# Minibinder against an antibiotic biosynthesis monooxygenase

The target is an antibiotic biosynthesis monooxygenase from Oxalobacteraceae, possibly a single domain of it. The binder is a 79-residue helical minibinder.

Target sequence: MKDLIVVATITAKEGHEVLVREALEKVVPPSRAEAGCLRYDLHIDLGNHASFVMLEAWRDEAALAEHETTPHFLELVKTVGGKADIQVLKLNQVSLG

Starting design: NLASSFSSAEDERDYRVIKAFLEKLLEDPDPDSDENLDFSVDFMLMRTGSKEKAERILDRIATDENRELVEKILERIRQ

Predicted starting complex, target first:
């Protein structure tokens, strides 16, 4: 239970598909460069090309909070706010013993 | 009635994130549009998991410069 896993689903509202996709693409390199970032991978839903999934891994909650205060994250939020539906899951892997 | 058990470190992380978000929102030419207010409420509730915690953080963040926006967000949370 070391890594914090994040699954973010972003579905662009009609007319905003390109803007949302480009904003998500733009946020990836600087997010991957953060010291606390272990994974930051953008995916497109094959069943709905307006829907995207970001698969993320962070060292801990503090690393995620730091990410959420960065200029690149805040620019993403400003750009897509109100133009996409966003769902976020914060997850721990289940230990099977 | 219910005892709340939160670490002070978690509360400070939520405060920092929400403060940074509010500062970014104030750069928008229309920070209190319905779209922005709805998004702000959703973001803060997703972040804190609690209307009460979101309200406490907003009260702590409030200044003379952002008071009108903070009050509008608080009003929307309470609906």
């Amino acid at each position: 239970m070391k890594d914090l896993i994040v699954v973010a689903t972003i579905t662009a509202k009609e007319g905003h598909e390109v803007l949302v996709r480009e904003a998500l693409e733009k946020v990836v390199p600087p997010s991957r460069a953060e010291a606390g970032c272990l994974r930051y991978d953008l995916h497109i839903d094959l069943g709905n090309h307006a829907s995207f999934v970001m698969l993320e891994a962070w060292r801990d909650e503090a690393a995620l909070a730091e990410h959420e205060t960065t200029p690149h994250f805040l620019e993403l939020v400003k750009t897509v706010g109100g133009k996409a539906d966003i769902q976020v899951l914060k997850l721990n892997q289940v230990s099977l013993g | 009635n219910l005892a709340s058990s939160f670490s002070s470190a978690e509360d400070e992380r939520d405060y920092r994130v929400i403060k940074a978000f509010l500062e970014k929102l104030l750069e928008d030419p229309d920070p209190d549009s319905d779209e922005n207010l709805d998004f702000s409420v959703d973001f803060m509730l997703m972040r804190t998991g609690s209307k009460e915690k979101a309200e406490r953080i907003l009260d702590r963040i409030a200044t003379d410069e952002n008071r009108e926006l903070v009050e509008k967000i608080l009003e929307r949370i309470r609906q």

Every structure and every outcome on this page comes from a structure prediction model; no assay has measured binding.

## How the starting design sits

The binder lays its first two helices against the target. On helix 1, Arg13 lies along the target's Glu61, Ala62 and Ala65, Val17 covers Ala65 and Glu68, Ala20 meets Thr69, and Phe21 meets Val77. Lys24 rests on Leu74 and pairs with Glu75. On helix 2, Glu35 sits on Gly82, Phe39 on Val77 and Gly81, and Met46 on the strand residue Val88. Arg47 pairs with the target's Glu68, with the like-charged Lys90 close by. This design is the first baseline, and each candidate below is compared with the baseline of its moment.

## Helix 1, facing Ala65 to Leu74

The first candidate carries Val17 to Glu and Ala20 to Ile. In the baseline, Val17 covers the target's Ala65 and Glu68, and Ala20 touches Thr69. Assessed together, the mutations give a binder predicted to underperform the baseline, which stays. The model finds no pose it trusts, so no new contacts can be read. Glu17 would put a negative charge near Glu68, a likely problem, though Ile20 may share the blame.

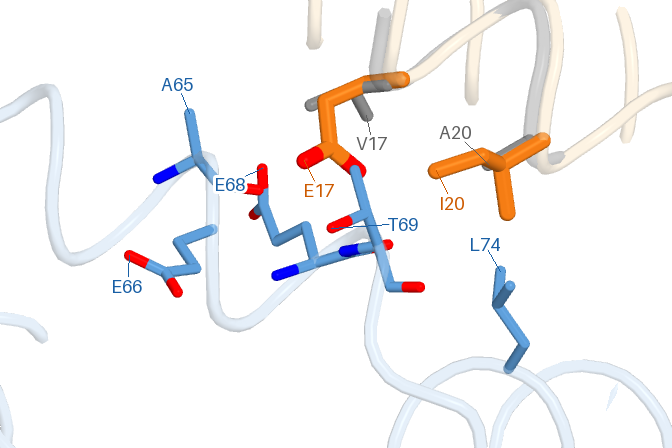
Val17 to Glu and Ala20 to Ile, laid onto the earlier design's pose near the target's Ala65, Glu66, Glu68, Thr69 and Leu74 (old side chains gray, new ones orange, target residues blue). The close-ups each come from a single predicted structure, whose polar contacts are dashed; only those that persist from model to model count as bonds in the text.

The next candidate changes Leu25 to Val, further along helix 1, where the old residue has no steady contact with the target. With Val25 in place, predicted binding stays level, and the baseline is kept. Val25 makes no steady contact either, which fits a small change between two nonpolar residues away from the interface.

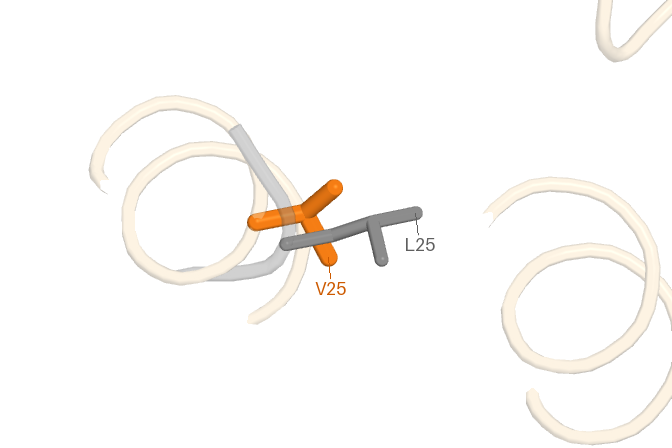
Leu25 to Val, with no target residue close enough to be drawn.

## Helix 1 and helix 2 together

This candidate combines Ile18 to Leu on helix 1 with Asn36 to Ala on helix 2. Neither old residue steadily touches the target. Predicted binding after the pair is improved, and the candidate becomes the baseline. The new residues do not reach the target either. Arg47 now also rests against Glu68, but the contacts do not really explain the gain.

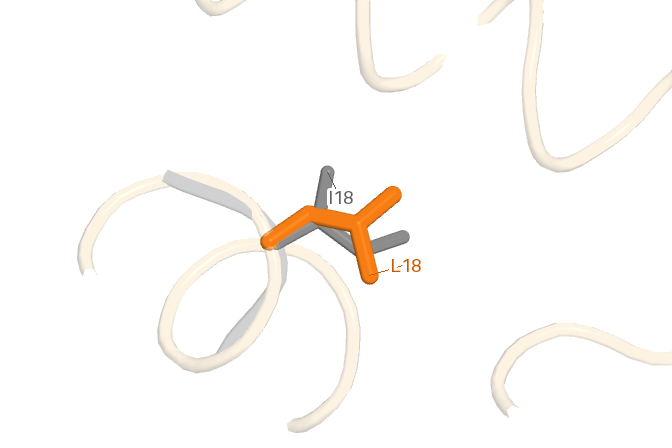
Ile18 to Leu, with no target residue close enough to be drawn.

Three mutations come next: Arg13 to Asp, Glu35 to Lys and Arg47 to Asn. Arg13 lies on the target's Glu61, Ala62 and Ala65, Glu35 on Gly82, and Arg47 both pairs with and rests on Glu68, near Lys90. Predicted binding under this set is badly impaired, so the baseline stands. The model no longer settles on a binding pose. A likely factor is charge: two positive residues near target glutamates are gone, and Asp13 is itself negative. The three effects cannot be separated.

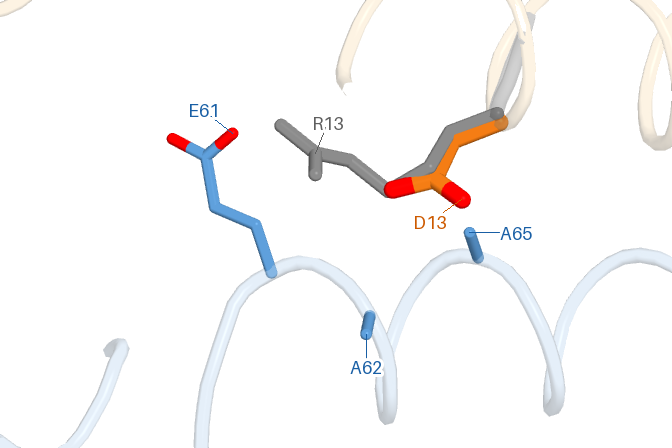
Arg13 to Asp, near the target's Glu61, Ala62 and Ala65.

Another candidate pairs Val17 to Asn with Phe39 to Thr. Val17 covers the target's Ala65 and Glu68, while Phe39 sits on Val77 and Gly81. Relative to the baseline, the pair makes the predicted interaction much weaker, and it is not carried forward. No reliable pose remains to show new contacts. Both mutations swap a nonpolar side chain for a polar one, which probably costs nonpolar contact.

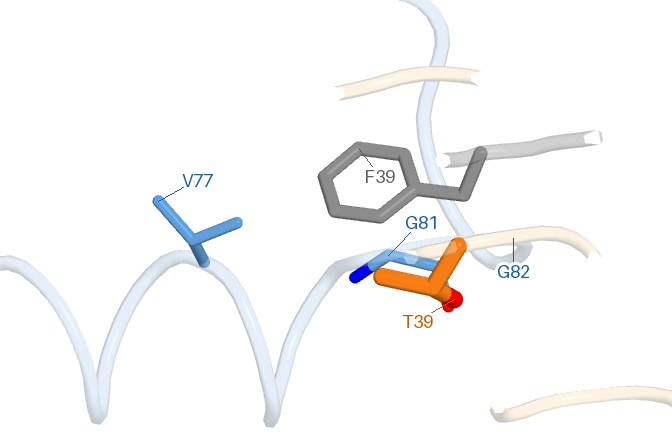
Phe39 to Thr, near the target's Val77, Gly81 and Gly82.

Lys24 to Ala and Glu35 to Asp are tried together. Lys24 rests on the target's Leu74 and pairs with Glu75; Glu35 sits on Gly82. The resulting binder is predicted to outperform the baseline and replaces it. Ala24 still covers Leu74, and its backbone hydrogen-bonds to Lys78, while Asp35 makes no steady contact. A small nonpolar residue may suit Leu74 well enough to offset the lost charge pair, but the test does not show which mutation helps.

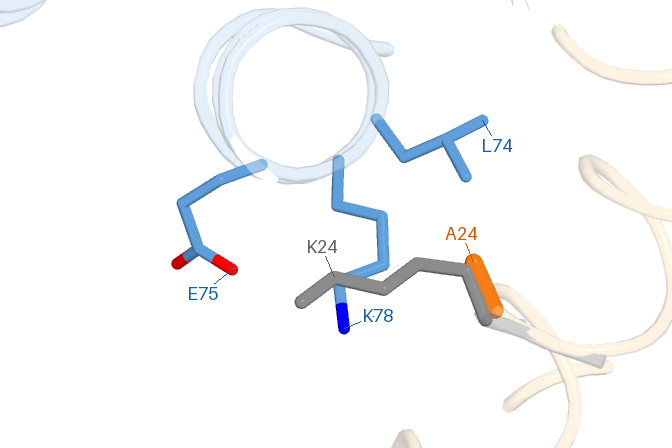
Lys24 to Ala, near the target's Leu74, Glu75 and Lys78.

The following candidate has Ala20 to Leu and Arg47 to Leu. Ala20 touches the target's Thr69, and Arg47 pairs with Glu68 beside Lys90. With both leucines in place, predicted binding falls sharply, and the baseline is unchanged. The model offers no dependable pose. Leu47 cannot pair with Glu68, a plausible cause, though the bulkier residue at position 20 may contribute.

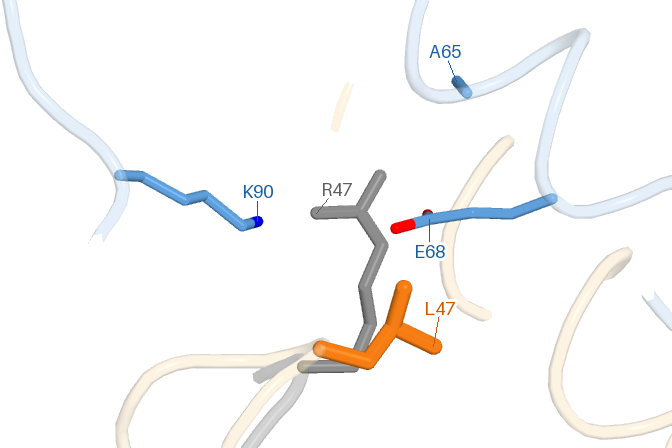
Arg47 to Leu, near the target's Ala65, Glu68 and Lys90.

## The connecting loop and the middle of helix 2

Here Asp28 to Gln, in the loop between the helices, joins Phe39 to His. Asp28 packs against the target's Lys78 and pairs with its charge; Phe39 covers Val77 and Gly81. Binding after this pair is, as far as the model can tell, much reduced, so the candidate is dropped. Its pose is too uncertain to read. Gln28 gives up the charge that pairs with Lys78, and His39 is more polar than Phe; either could matter.

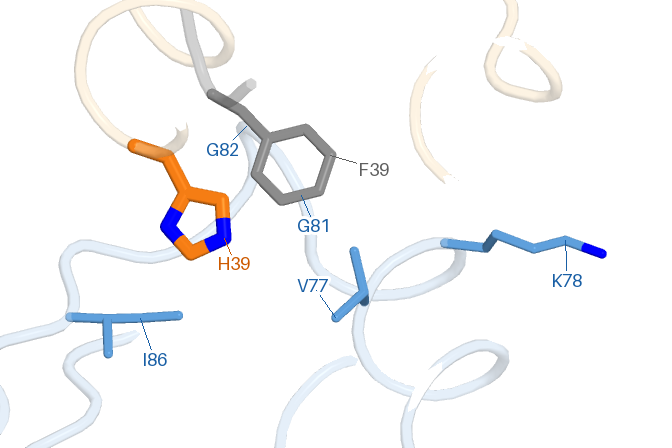
Phe39 to His, near the target's Val77, Lys78, Gly81, Gly82 and Ile86.

A helix 1 set follows: Arg13 to His, Ala20 to Lys and Phe21 to Leu. The old residues touch the target's Glu61, Ala62 and Ala65 (Arg13), Thr69 (Ala20), and Leu74 and Val77 (Phe21). Predicted binding under the set is preserved, without a gain, and the baseline stays. His13 keeps Ala62 and Ala65, Lys20 covers Thr69 and Leu74, and Leu21 keeps Val77. Asp35 now pairs with Lys13, while Ala24 loses its backbone bond to Lys78. The largely retained contacts probably account for the level result.

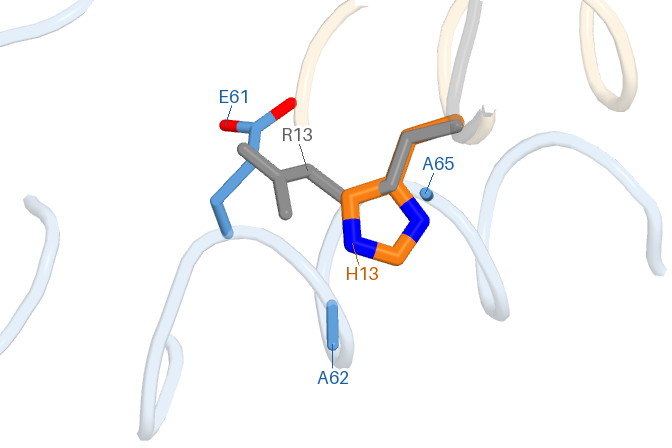
Arg13 to His, near the target's Glu61, Ala62 and Ala65.

Met46 to Ala is tested alone on helix 2, where Met46 sits on the target's Val88. Relative to the baseline, it makes the predicted interaction far stronger, and it is carried forward. Ala46 still covers Val88. Elsewhere, Ala20 reaches Leu74 and Asp35 rests on Lys13, though Asp14 comes near the like-charged Glu61 and Ala24 loses its backbone bond to Lys78. A smaller side chain probably fits better against Val88.

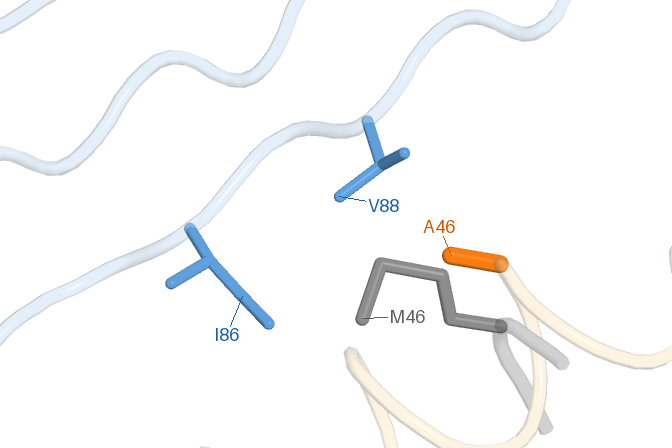
Met46 to Ala, near the target's Ile86 and Val88.

## The outer positions and the strand-facing side

Ser5 to Gln, near the start of the chain, is combined with Asp59 to Lys on helix 3. Neither old residue has a steady contact with the target. The binder is predicted to perform like the baseline, which is kept. The new residues do not engage the target either, in keeping with the level result.

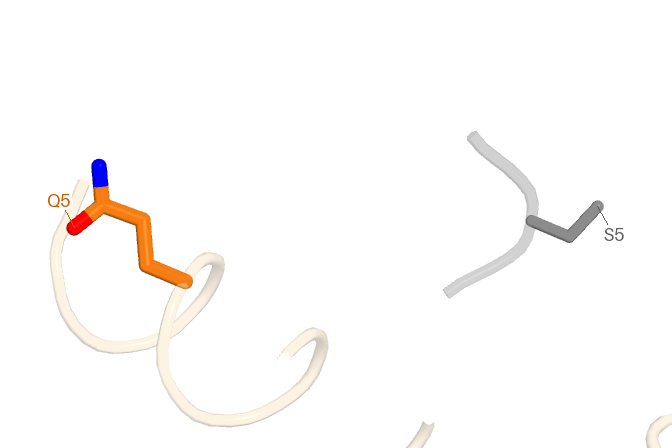
Ser5 to Gln, with the old binder laid onto the new pose and no target residue close enough to be drawn.

Ala46 to Asn now comes with Ile61 to Leu on helix 3. Ala46 covers the target's Val88; Ile61 touches nothing on the target. With the two in place, predicted binding falls, and the baseline stands. Asn46 only grazes Ile86, Val88 and Lys90. Asp42 and Phe43 lose Ile86, and Arg47 loses its backbone bond to Lys90. Asn is larger than Ala, so crowding is a reasonable guess.

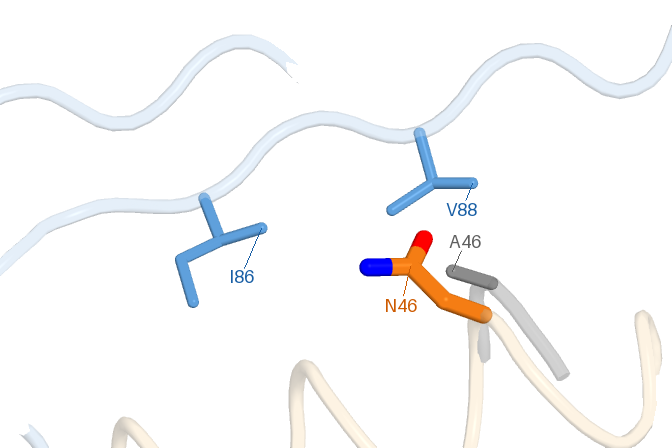
Ala46 to Asn, near the target's Ile86 and Val88.

The next pair is Ala24 to Gly and Arg47 to Lys. Ala24 covers the target's Leu74 and Lys78. Arg47 pairs with Glu61 and Glu68, rests on Ala65 and holds Lys90 through its backbone, despite the like charge there. Binding after the pair is, on the model's evidence, greatly reduced, and the baseline remains. The pose shifts: Gly24 makes only light contact with Lys78, Gly81 and Lys83, and Lys47 pairs with Glu68 alone. Lys keeps the positive charge but not Arg's wider set of contacts, which may be part of the cost.

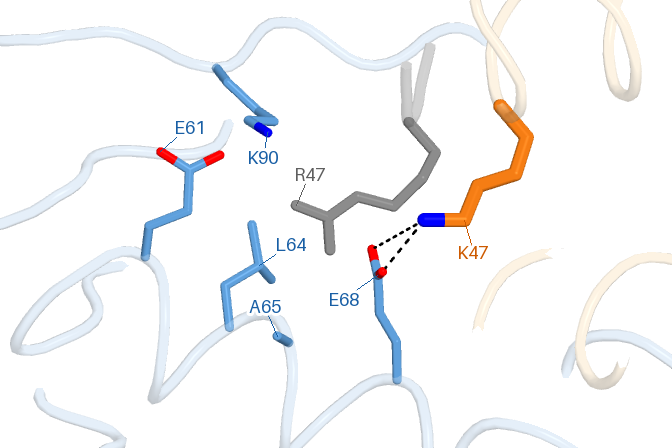
Arg47 to Lys, near the target's Glu61, Leu64, Ala65, Glu68 and Lys90.

Helix 2 then takes three mutations: Asp35 to Leu, Phe39 to Gln and Arg47 to Gly. Asp35 rests on the target's Lys13 and Gly82 and pairs with Lys13. Phe39 covers Val80, Gly81 and Ile86, and Arg47 has the contacts just described. Predicted binding under this set is severely impaired, and nothing is carried forward. No trustworthy pose emerges. The set removes two charged side chains and a large nonpolar one, a likely but undivided loss.

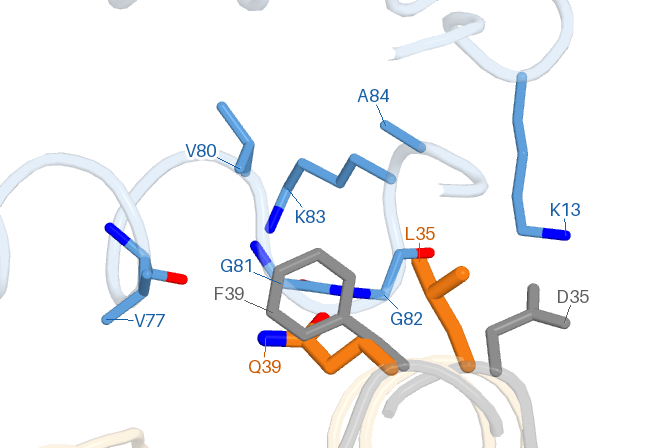
Phe39 to Gln and Asp35 to Leu, laid onto the earlier design's pose near the target's Lys13, Val77, Val80, Gly81, Gly82, Lys83 and Ala84.

## The connecting loop, and Val88 again

Glu12 to Lys on helix 1 is joined by Asp28 to Gly and Pro29 to Asp in the loop. In this baseline, none of the old residues steadily touches the target. Relative to it, the set makes the predicted interaction stronger, and the candidate becomes the baseline. Asp29 pairs with Lys83, Gly28 brushes Lys78, and Lys12 stays clear of the target. Ala24 moves its contact from Lys78 to Val77, and Glu27 loses its charge pair with Lys78. The new pairing at Lys83 may help, but the set is not separated.

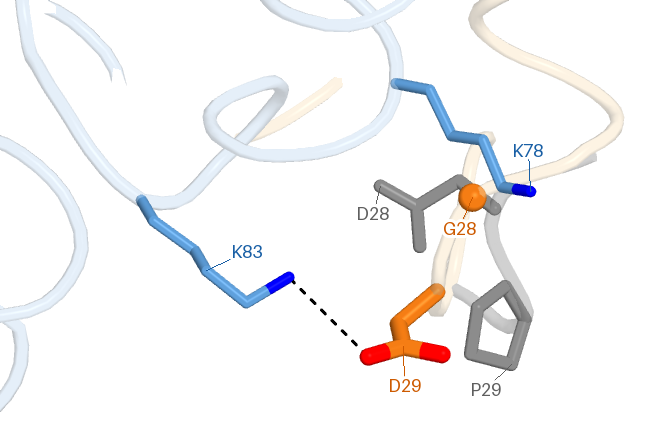
Pro29 to Asp and Asp28 to Gly, with the old binder laid onto the new pose near the target's Lys78 and Lys83.

Ala46 to Ser is tried alone; Ala46 covers the target's Val88. The resulting binder is predicted to perform like the baseline, which stays. Ser46 keeps the contact with Val88, probably because it is nearly as small as Ala.

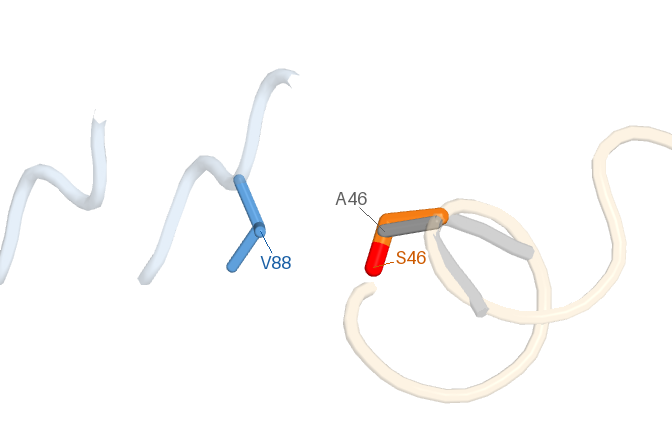
Ala46 to Ser, near the target's Val88.

## The overall best design

The best design is the candidate with Lys12, Gly28 and Asp29, which also carries Leu18, Ala24, Asp35, Ala36 and Ala46 from earlier rounds. It is predicted to bind far better than the starting design.

Final design: NLASSFSSAEDKRDYRVLKAFLEALLEGDDPDSDDALDFSVDFMLARTGSKEKAERILDRIATDENRELVEKILERIRQ

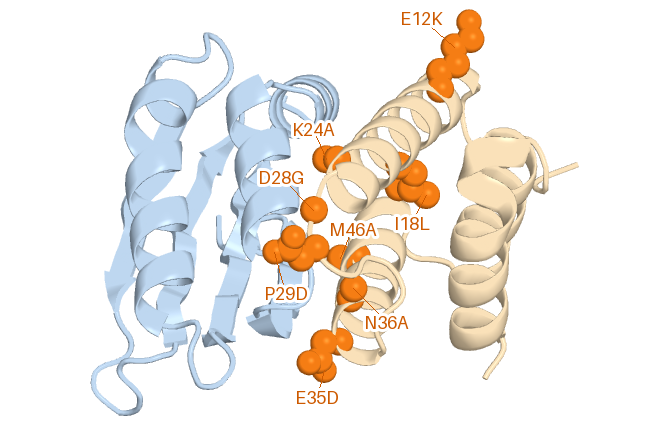
The whole final complex, with the target pale blue, the binder pale orange, and the side chains that differ from the start shown as orange spheres.

## What this target wants from a binder

The predictions favor a nonpolar core flanked by matched charges. At binder position 39, keep Phe against the target's Val80, Gly81 and Ile86; Thr, His and Gln all appear in much weaker candidates, though always with other mutations. At 17, Val suits Ala65 and Glu68, while Glu and Asn appear only in losing pairs.

Position 46 wants a small side chain against Val88. Ala clearly beats Met in the model when tested alone, and Ser matches Ala; Asn looks worse, with a second mutation present. Ala also serves at 20 and 24, near Leu74. Larger nonpolar residues at 20 and Gly at 24 occur only in losing combinations, while Lys at 20 is tolerated in one set.

For charge, keep Arg47 near the target's Glu61 and Glu68: Asn, Leu, Lys and Gly all accompany large predicted losses, never alone. Arg13 also suits its site, and His is tolerated within a set, but Asp beside Glu61 is best avoided. Acidic residues look useful at 35, near Lys13, and at 29, near Lys83, although neither benefit is isolated.